Designing an antibody Fv against acyl carrier protein

The target was a bacterial acyl carrier protein: MVFDKVKQIIAEELSIEAEDIKLESKLQEDLGADSLDAVEIIMAIEEEFDIEIDDNEVVKIKTVKNIVDYIEQTK

The starting antibody Fv, numbered sequentially along each chain, was: VH: QVQLQESGPGLVKPSQTLSLTCSFSGFSLSSASIGVGWIRQPSGKGLEWLAHIYRDDDKYYNPSLKSRLTISKDTSKNQVSLKITSVTAADTAVYFCARGRKRVGAFSSWGQGTLVTVSS VL: DIQMTQSTSSLSASVGDRVTITCRASQSVGRLLNWYQQKPGKAVKLLIWWYSFLASGVPSRFSGSGSGTDYTLTISSLQQEDFATYFCQQGYSTPFTFGQGTKLEIK

All structures and shifts in binding described here came from a model's predictions of each interface, and none was measured.

The first mutant carried heavy V104L, in CDR-H3. The starting design could not be placed on the target with confidence, so the valine had no contacts to speak of. The change was predicted to benefit binding, and this mutant became the incumbent, the best design so far. Heavy L104 rested against the target's helical residues L36, E40 and M43, and its backbone formed a hydrogen bond with E40. One carbon longer than valine, leucine probably reached this partly hydrophobic surface more comfortably.

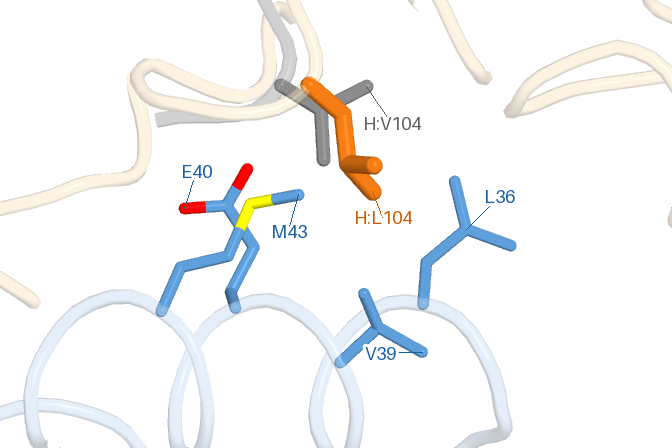
Heavy V104L, with the old side chain in gray, the new one in orange, and target residues L36, V39, E40 and M43 in blue. These views use one predicted model apiece and draw its polar contacts as dashes; the discussion ignores those that don't recur across predictions.

Heavy L104F put an aromatic ring in place of the leucine that lay against target L36, E40 and M43. In the prediction, this left the antibody far less able to bind than the incumbent. No reliable pose emerged, so there were no new contacts to inspect. Phenylalanine is also hydrophobic, which suggested that the trouble lay in its larger, flatter shape.

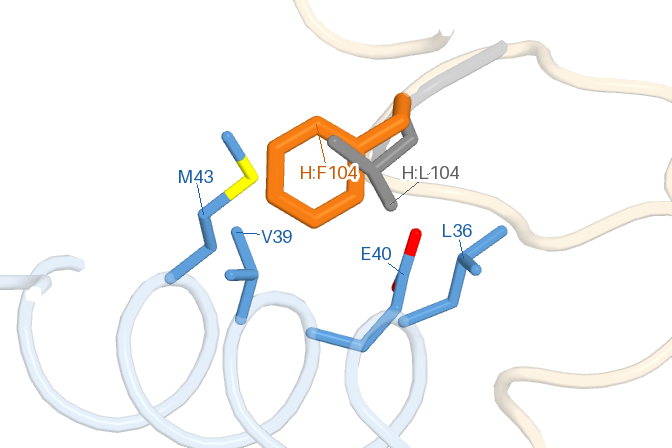
Heavy L104F, laid onto the earlier design's pose, beside target L36, V39, E40 and M43.

Heavy L104H offered the same patch, target L36, E40 and M43, a smaller and more polar ring. Its computed binding fell far short of the incumbent's, and the model could not settle on a complex. Histidine may have been a poor match in both shape and chemistry, since its ring nitrogens need hydrogen bond partners once they are shielded from water.

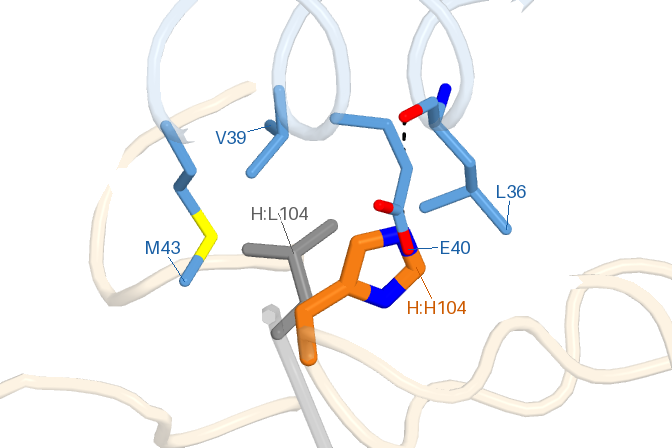
Heavy L104H with target residues L36, V39, E40 and M43.

With heavy L104N, the leucine touching target L36, E40 and M43 became an amide of similar size. The antibody's predicted grip loosened greatly, and its position on the target became uncertain. Asparagine branches at the same point as leucine, so the result pointed to a need for nonpolar surface as well as a suitable outline.

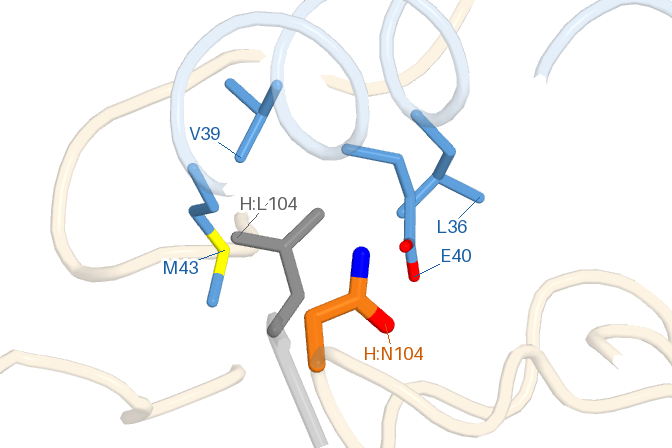
Heavy L104N next to target L36, V39, E40 and M43.

Heavy K102N changed a nearby CDR-H3 lysine that only grazed target E40. The modelled consequence was much weaker binding, with no dependable pose. So faint a contact did not explain so large a loss. One possibility was that the lysine's positive charge helped from a distance, drawing the loop toward an acidic stretch of the target.

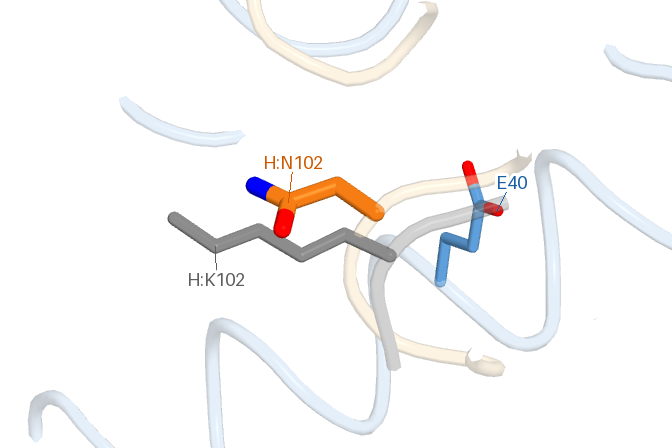
Heavy K102N and the target's E40.

In CDR-H1, heavy S31T added a methyl group to a serine that touched target E13 and hydrogen-bonded to its backbone. The change was predicted to be detrimental to binding. The threonine contacted target E13, L14 and S15, but the hydrogen bond was gone, and heavy R103 no longer packed against target E47. A branch so close to the backbone may have nudged the loops out of position, so that touching more residues did not amount to a better fit.

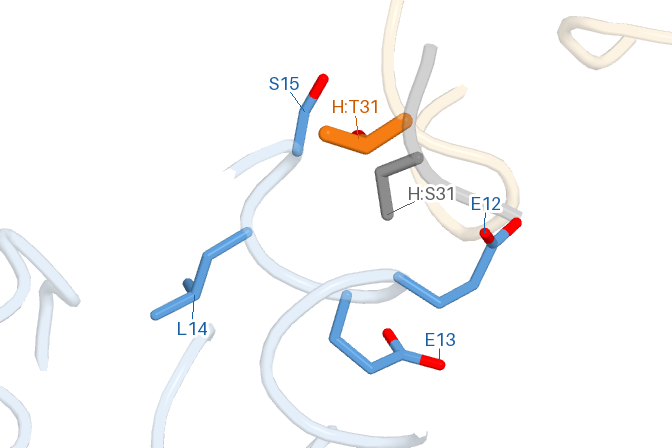
Heavy S31T alongside target E12, E13, L14 and S15.

Heavy L104D placed a negative charge where the incumbent's leucine met target L36, E40 and M43. This mutant was expected to be far less capable of binding, and it yielded no trustworthy complex. Aspartate probably paid twice, giving up leucine's hydrophobic contact while bringing a carboxylate close to that of target E40.

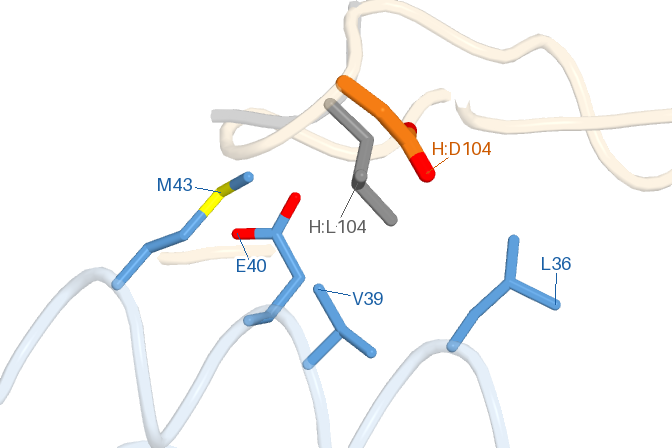
Heavy L104D, superimposed on the earlier design's pose, with target L36, V39, E40 and M43.

Light W49D replaced a framework tryptophan that lay across target S35, L36 and V39. The mutant underperformed the incumbent in predicted binding. The aspartate reached only target L36, and heavy L104 also lost its packing against target E40. A short, charged side chain apparently could not cover the stretch of helix that the broad indole ring had spanned.

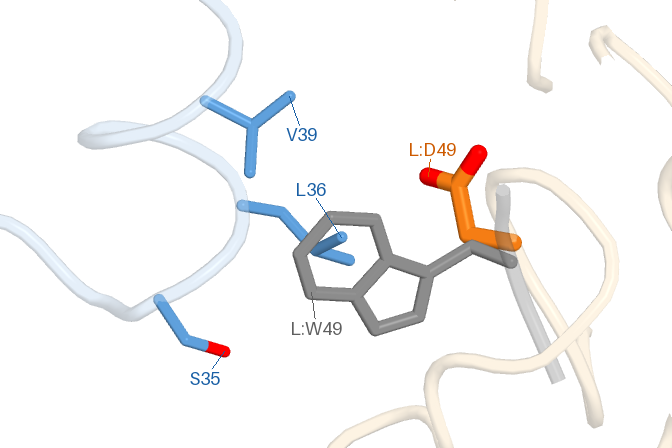
Light W49D with target residues S35, L36 and V39.

Heavy K102V exchanged the lysine that brushed target E40 for a short, branched hydrophobic residue. The modelled hold on the target became much looser, and no clear binding arrangement remained. Valine, like asparagine, removed both the charge and the length of lysine, and either loss could have been responsible.

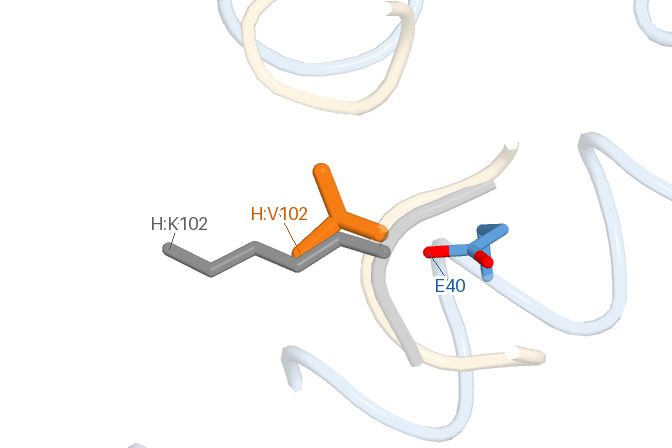
Heavy K102V beside target E40.

Heavy K102L put a somewhat longer hydrophobic residue in place of that same lysine at the edge of target E40. The result was sharply weakened binding in the prediction, again without a credible pose. With a polar replacement and two nonpolar ones faring alike, the missing positive charge was a plausible common cause, though an effect on the loop's shape could not be excluded.

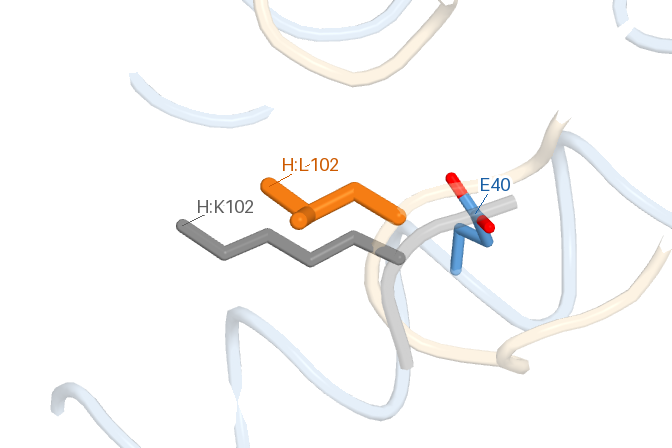
Heavy K102L near the target's E40.

Heavy S31H introduced an imidazole ring where serine had touched target E13 and bonded to its backbone. The model judged this highly detrimental to binding and could not place the antibody with any certainty. The rigid ring may have been too wide to fit against this part of the target, where a helix gives way to a loop.

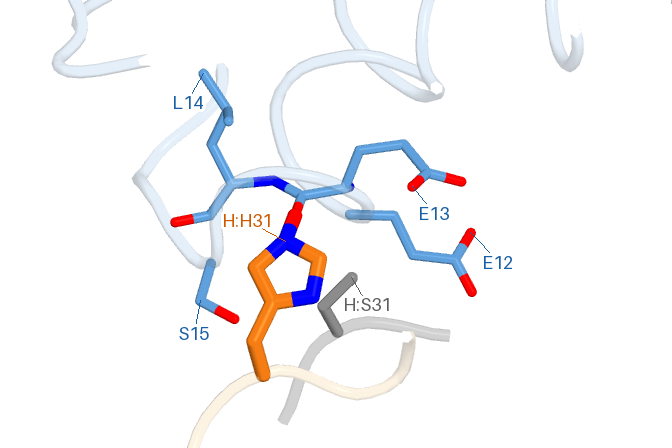
Heavy S31H with target E12, E13, L14 and S15.

In CDR-H2, heavy R55D reversed the charge of an arginine that formed a salt bridge with target E12. The change was predicted to leave the antibody much less able to bind, and no convincing complex was found. The likeliest reason was electrostatic: an attraction to target E12 had been traded for a short acidic group that would tend to repel it.

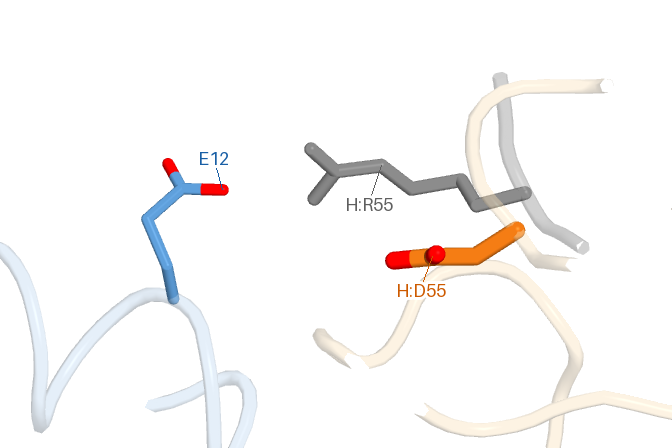
Heavy R55D, overlaid on the earlier design's pose, with target E12.

Heavy R103K swapped one positive residue for another in CDR-H3. The arginine made salt bridges with target E13, E40 and E47, lay against E40, M43, A44 and E47, and hydrogen-bonded to E40 through its backbone. The mutant's computed binding trailed the incumbent's by a wide margin, leaving no reliable pose. Charge alone seemed insufficient here. Arginine's flat guanidinium group can share hydrogen bonds among several carboxylates, an arrangement that lysine's single amine probably could not reproduce.

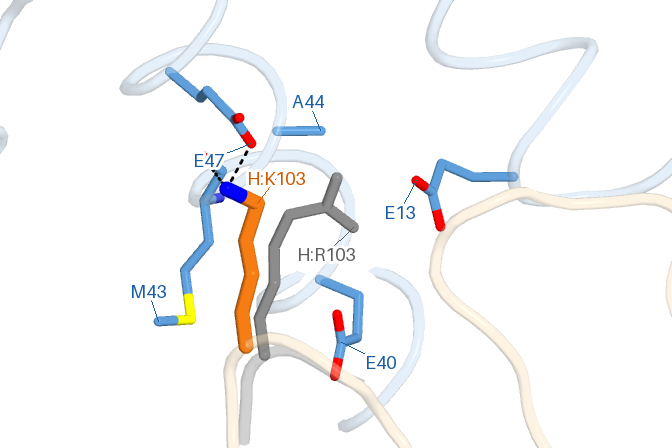
Heavy R103K among target E13, E40, M43, A44 and E47.

Heavy S31M put a long, flexible side chain in place of the serine that contacted target E13 and its backbone. The predicted grip tightened greatly, and this mutant, which also carried heavy V104L, became the incumbent. Methionine gave up the hydrogen bond but settled against target E13 and L14, while neighboring heavy A32 gained contacts with target E12 and E13. Being unbranched, it could probably bend toward target L14 and let the loop sit closer, where threonine and histidine had carried their bulk nearer the backbone.

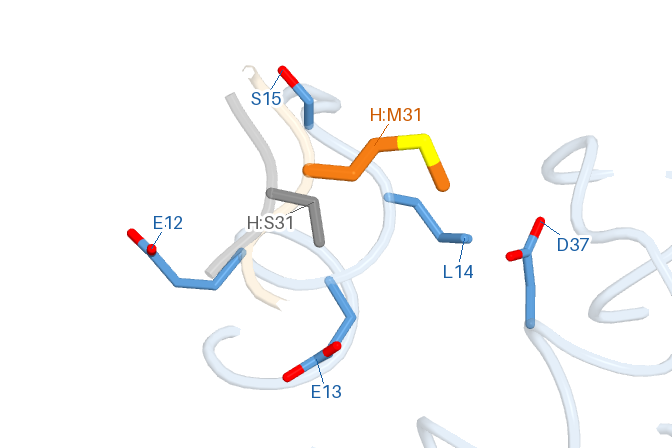
Heavy S31M with target residues E12, E13, L14, S15 and D37.

On that background, heavy S108D changed a CDR-H3 serine that scarcely reached target L36. The computed consequence was stronger binding, and the change joined the incumbent. The aspartate packed against target L36 but also sat near the like charge of target D34, which would normally be unfavorable. Meanwhile, heavy R99 gained a salt bridge with that same D34. The new aspartate may have helped orient the arginine, with the bridge and the added packing outweighing the repulsion.

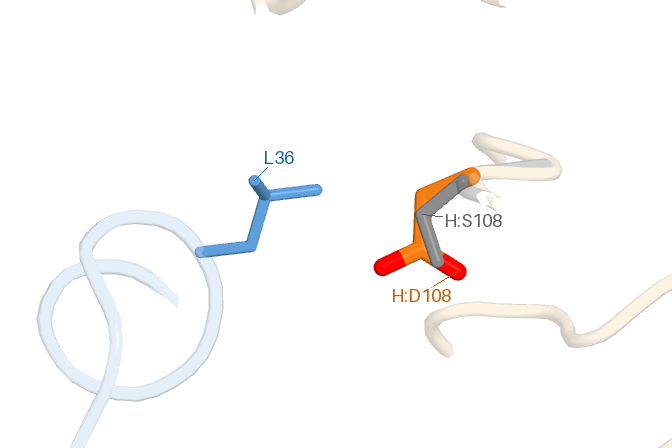
Heavy S108D beside target L36.

Light S52T added a methyl group to a CDR-L2 serine that had no consistent contact with the target. It was predicted to be roughly neutral for binding, and the incumbent kept its serine. The threonine made no lasting contact either, presumably because this position lay outside the working surface of the loop.

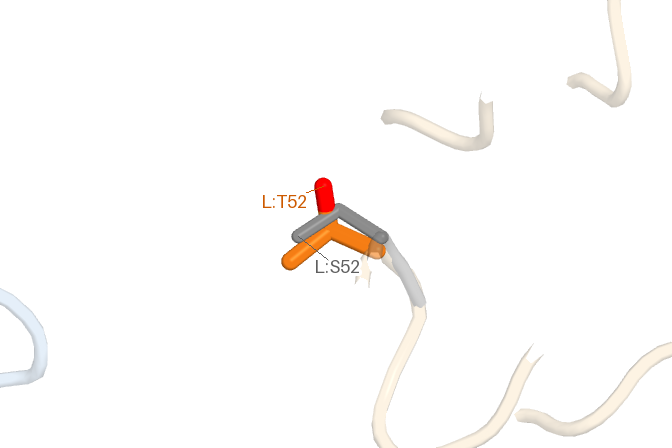
Light S52T, with no target residue close enough to be drawn.

Light W49Y substituted a smaller aromatic residue for the framework tryptophan covering target S35, L36 and V39. This was expected to leave the antibody less able to bind than the incumbent. Tyrosine kept the contacts with target L36 and V39 but lost S35. Elsewhere, light F53 picked up target V58, while the backbone of heavy K102 lost its hydrogen bond to target E40. As with aspartate, covering less of the helix seemed to shift the fit enough to disturb CDR-H3.

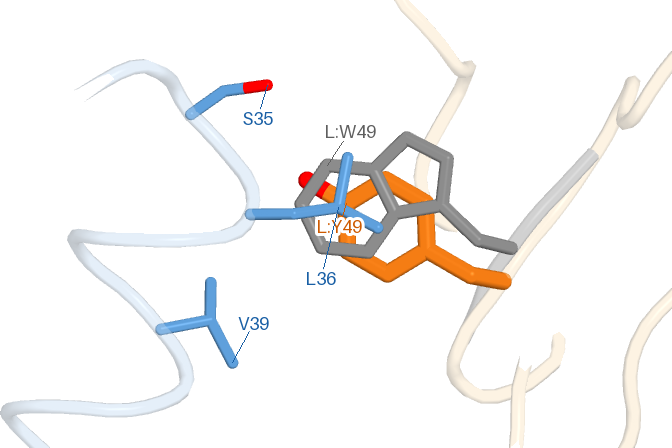
Light W49Y next to target S35, L36 and V39.

The best design overall combined heavy V104L, S31M and S108D. It had a confidently modelled interface and was predicted to bind far better than the start. Its sequence was: VH: QVQLQESGPGLVKPSQTLSLTCSFSGFSLSMASIGVGWIRQPSGKGLEWLAHIYRDDDKYYNPSLKSRLTISKDTSKNQVSLKITSVTAADTAVYFCARGRKRLGAFDSWGQGTLVTVSS VL: DIQMTQSTSSLSASVGDRVTITCRASQSVGRLLNWYQQKPGKAVKLLIWWYSFLASGVPSRFSGSGSGTDYTLTISSLQQEDFATYFCQQGYSTPFTFGQGTKLEIK

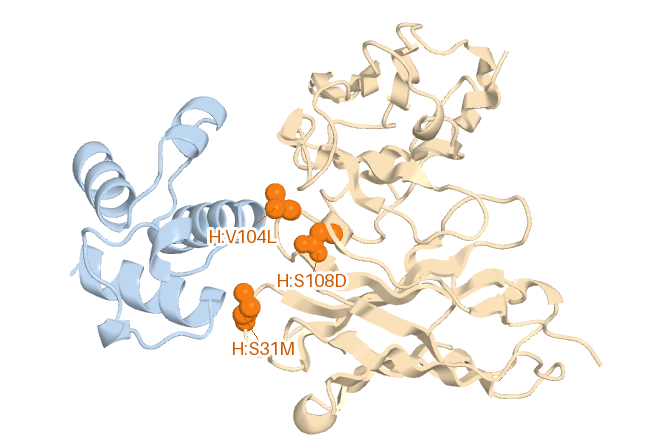
The whole final complex, with the target in pale blue, the antibody in pale orange, and the side chains that differ from the start as orange spheres.

Taken together, the predictions favored a binder that met this target's acidic residues with positive charge. Heavy R103 bridged to target E13, E40 and E47, and even lysine could not stand in for it. Heavy R55 paired with target E12, and heavy K102 was preferred over every neutral replacement despite its sparse contacts. Further salt bridges joined heavy R99 to target D34, heavy R101 to target D34 and D37, and light R31 to target D55, though those positions were never varied.

The predictions also favored nonpolar side chains of particular shapes: leucine at heavy 104 against target L36, V39 and M43, flexible methionine at heavy 31 against target E13 and L14, and broad tryptophan at light 49 across target S35, L36 and V39. They argued against rings or polar groups at heavy 104, threonine or histidine at heavy 31, and smaller residues at light 49. Aspartate was favored at heavy 108, where it accompanied a new arginine salt bridge, but was best avoided wherever it would displace a positive partner or a well-fitted hydrophobic side chain.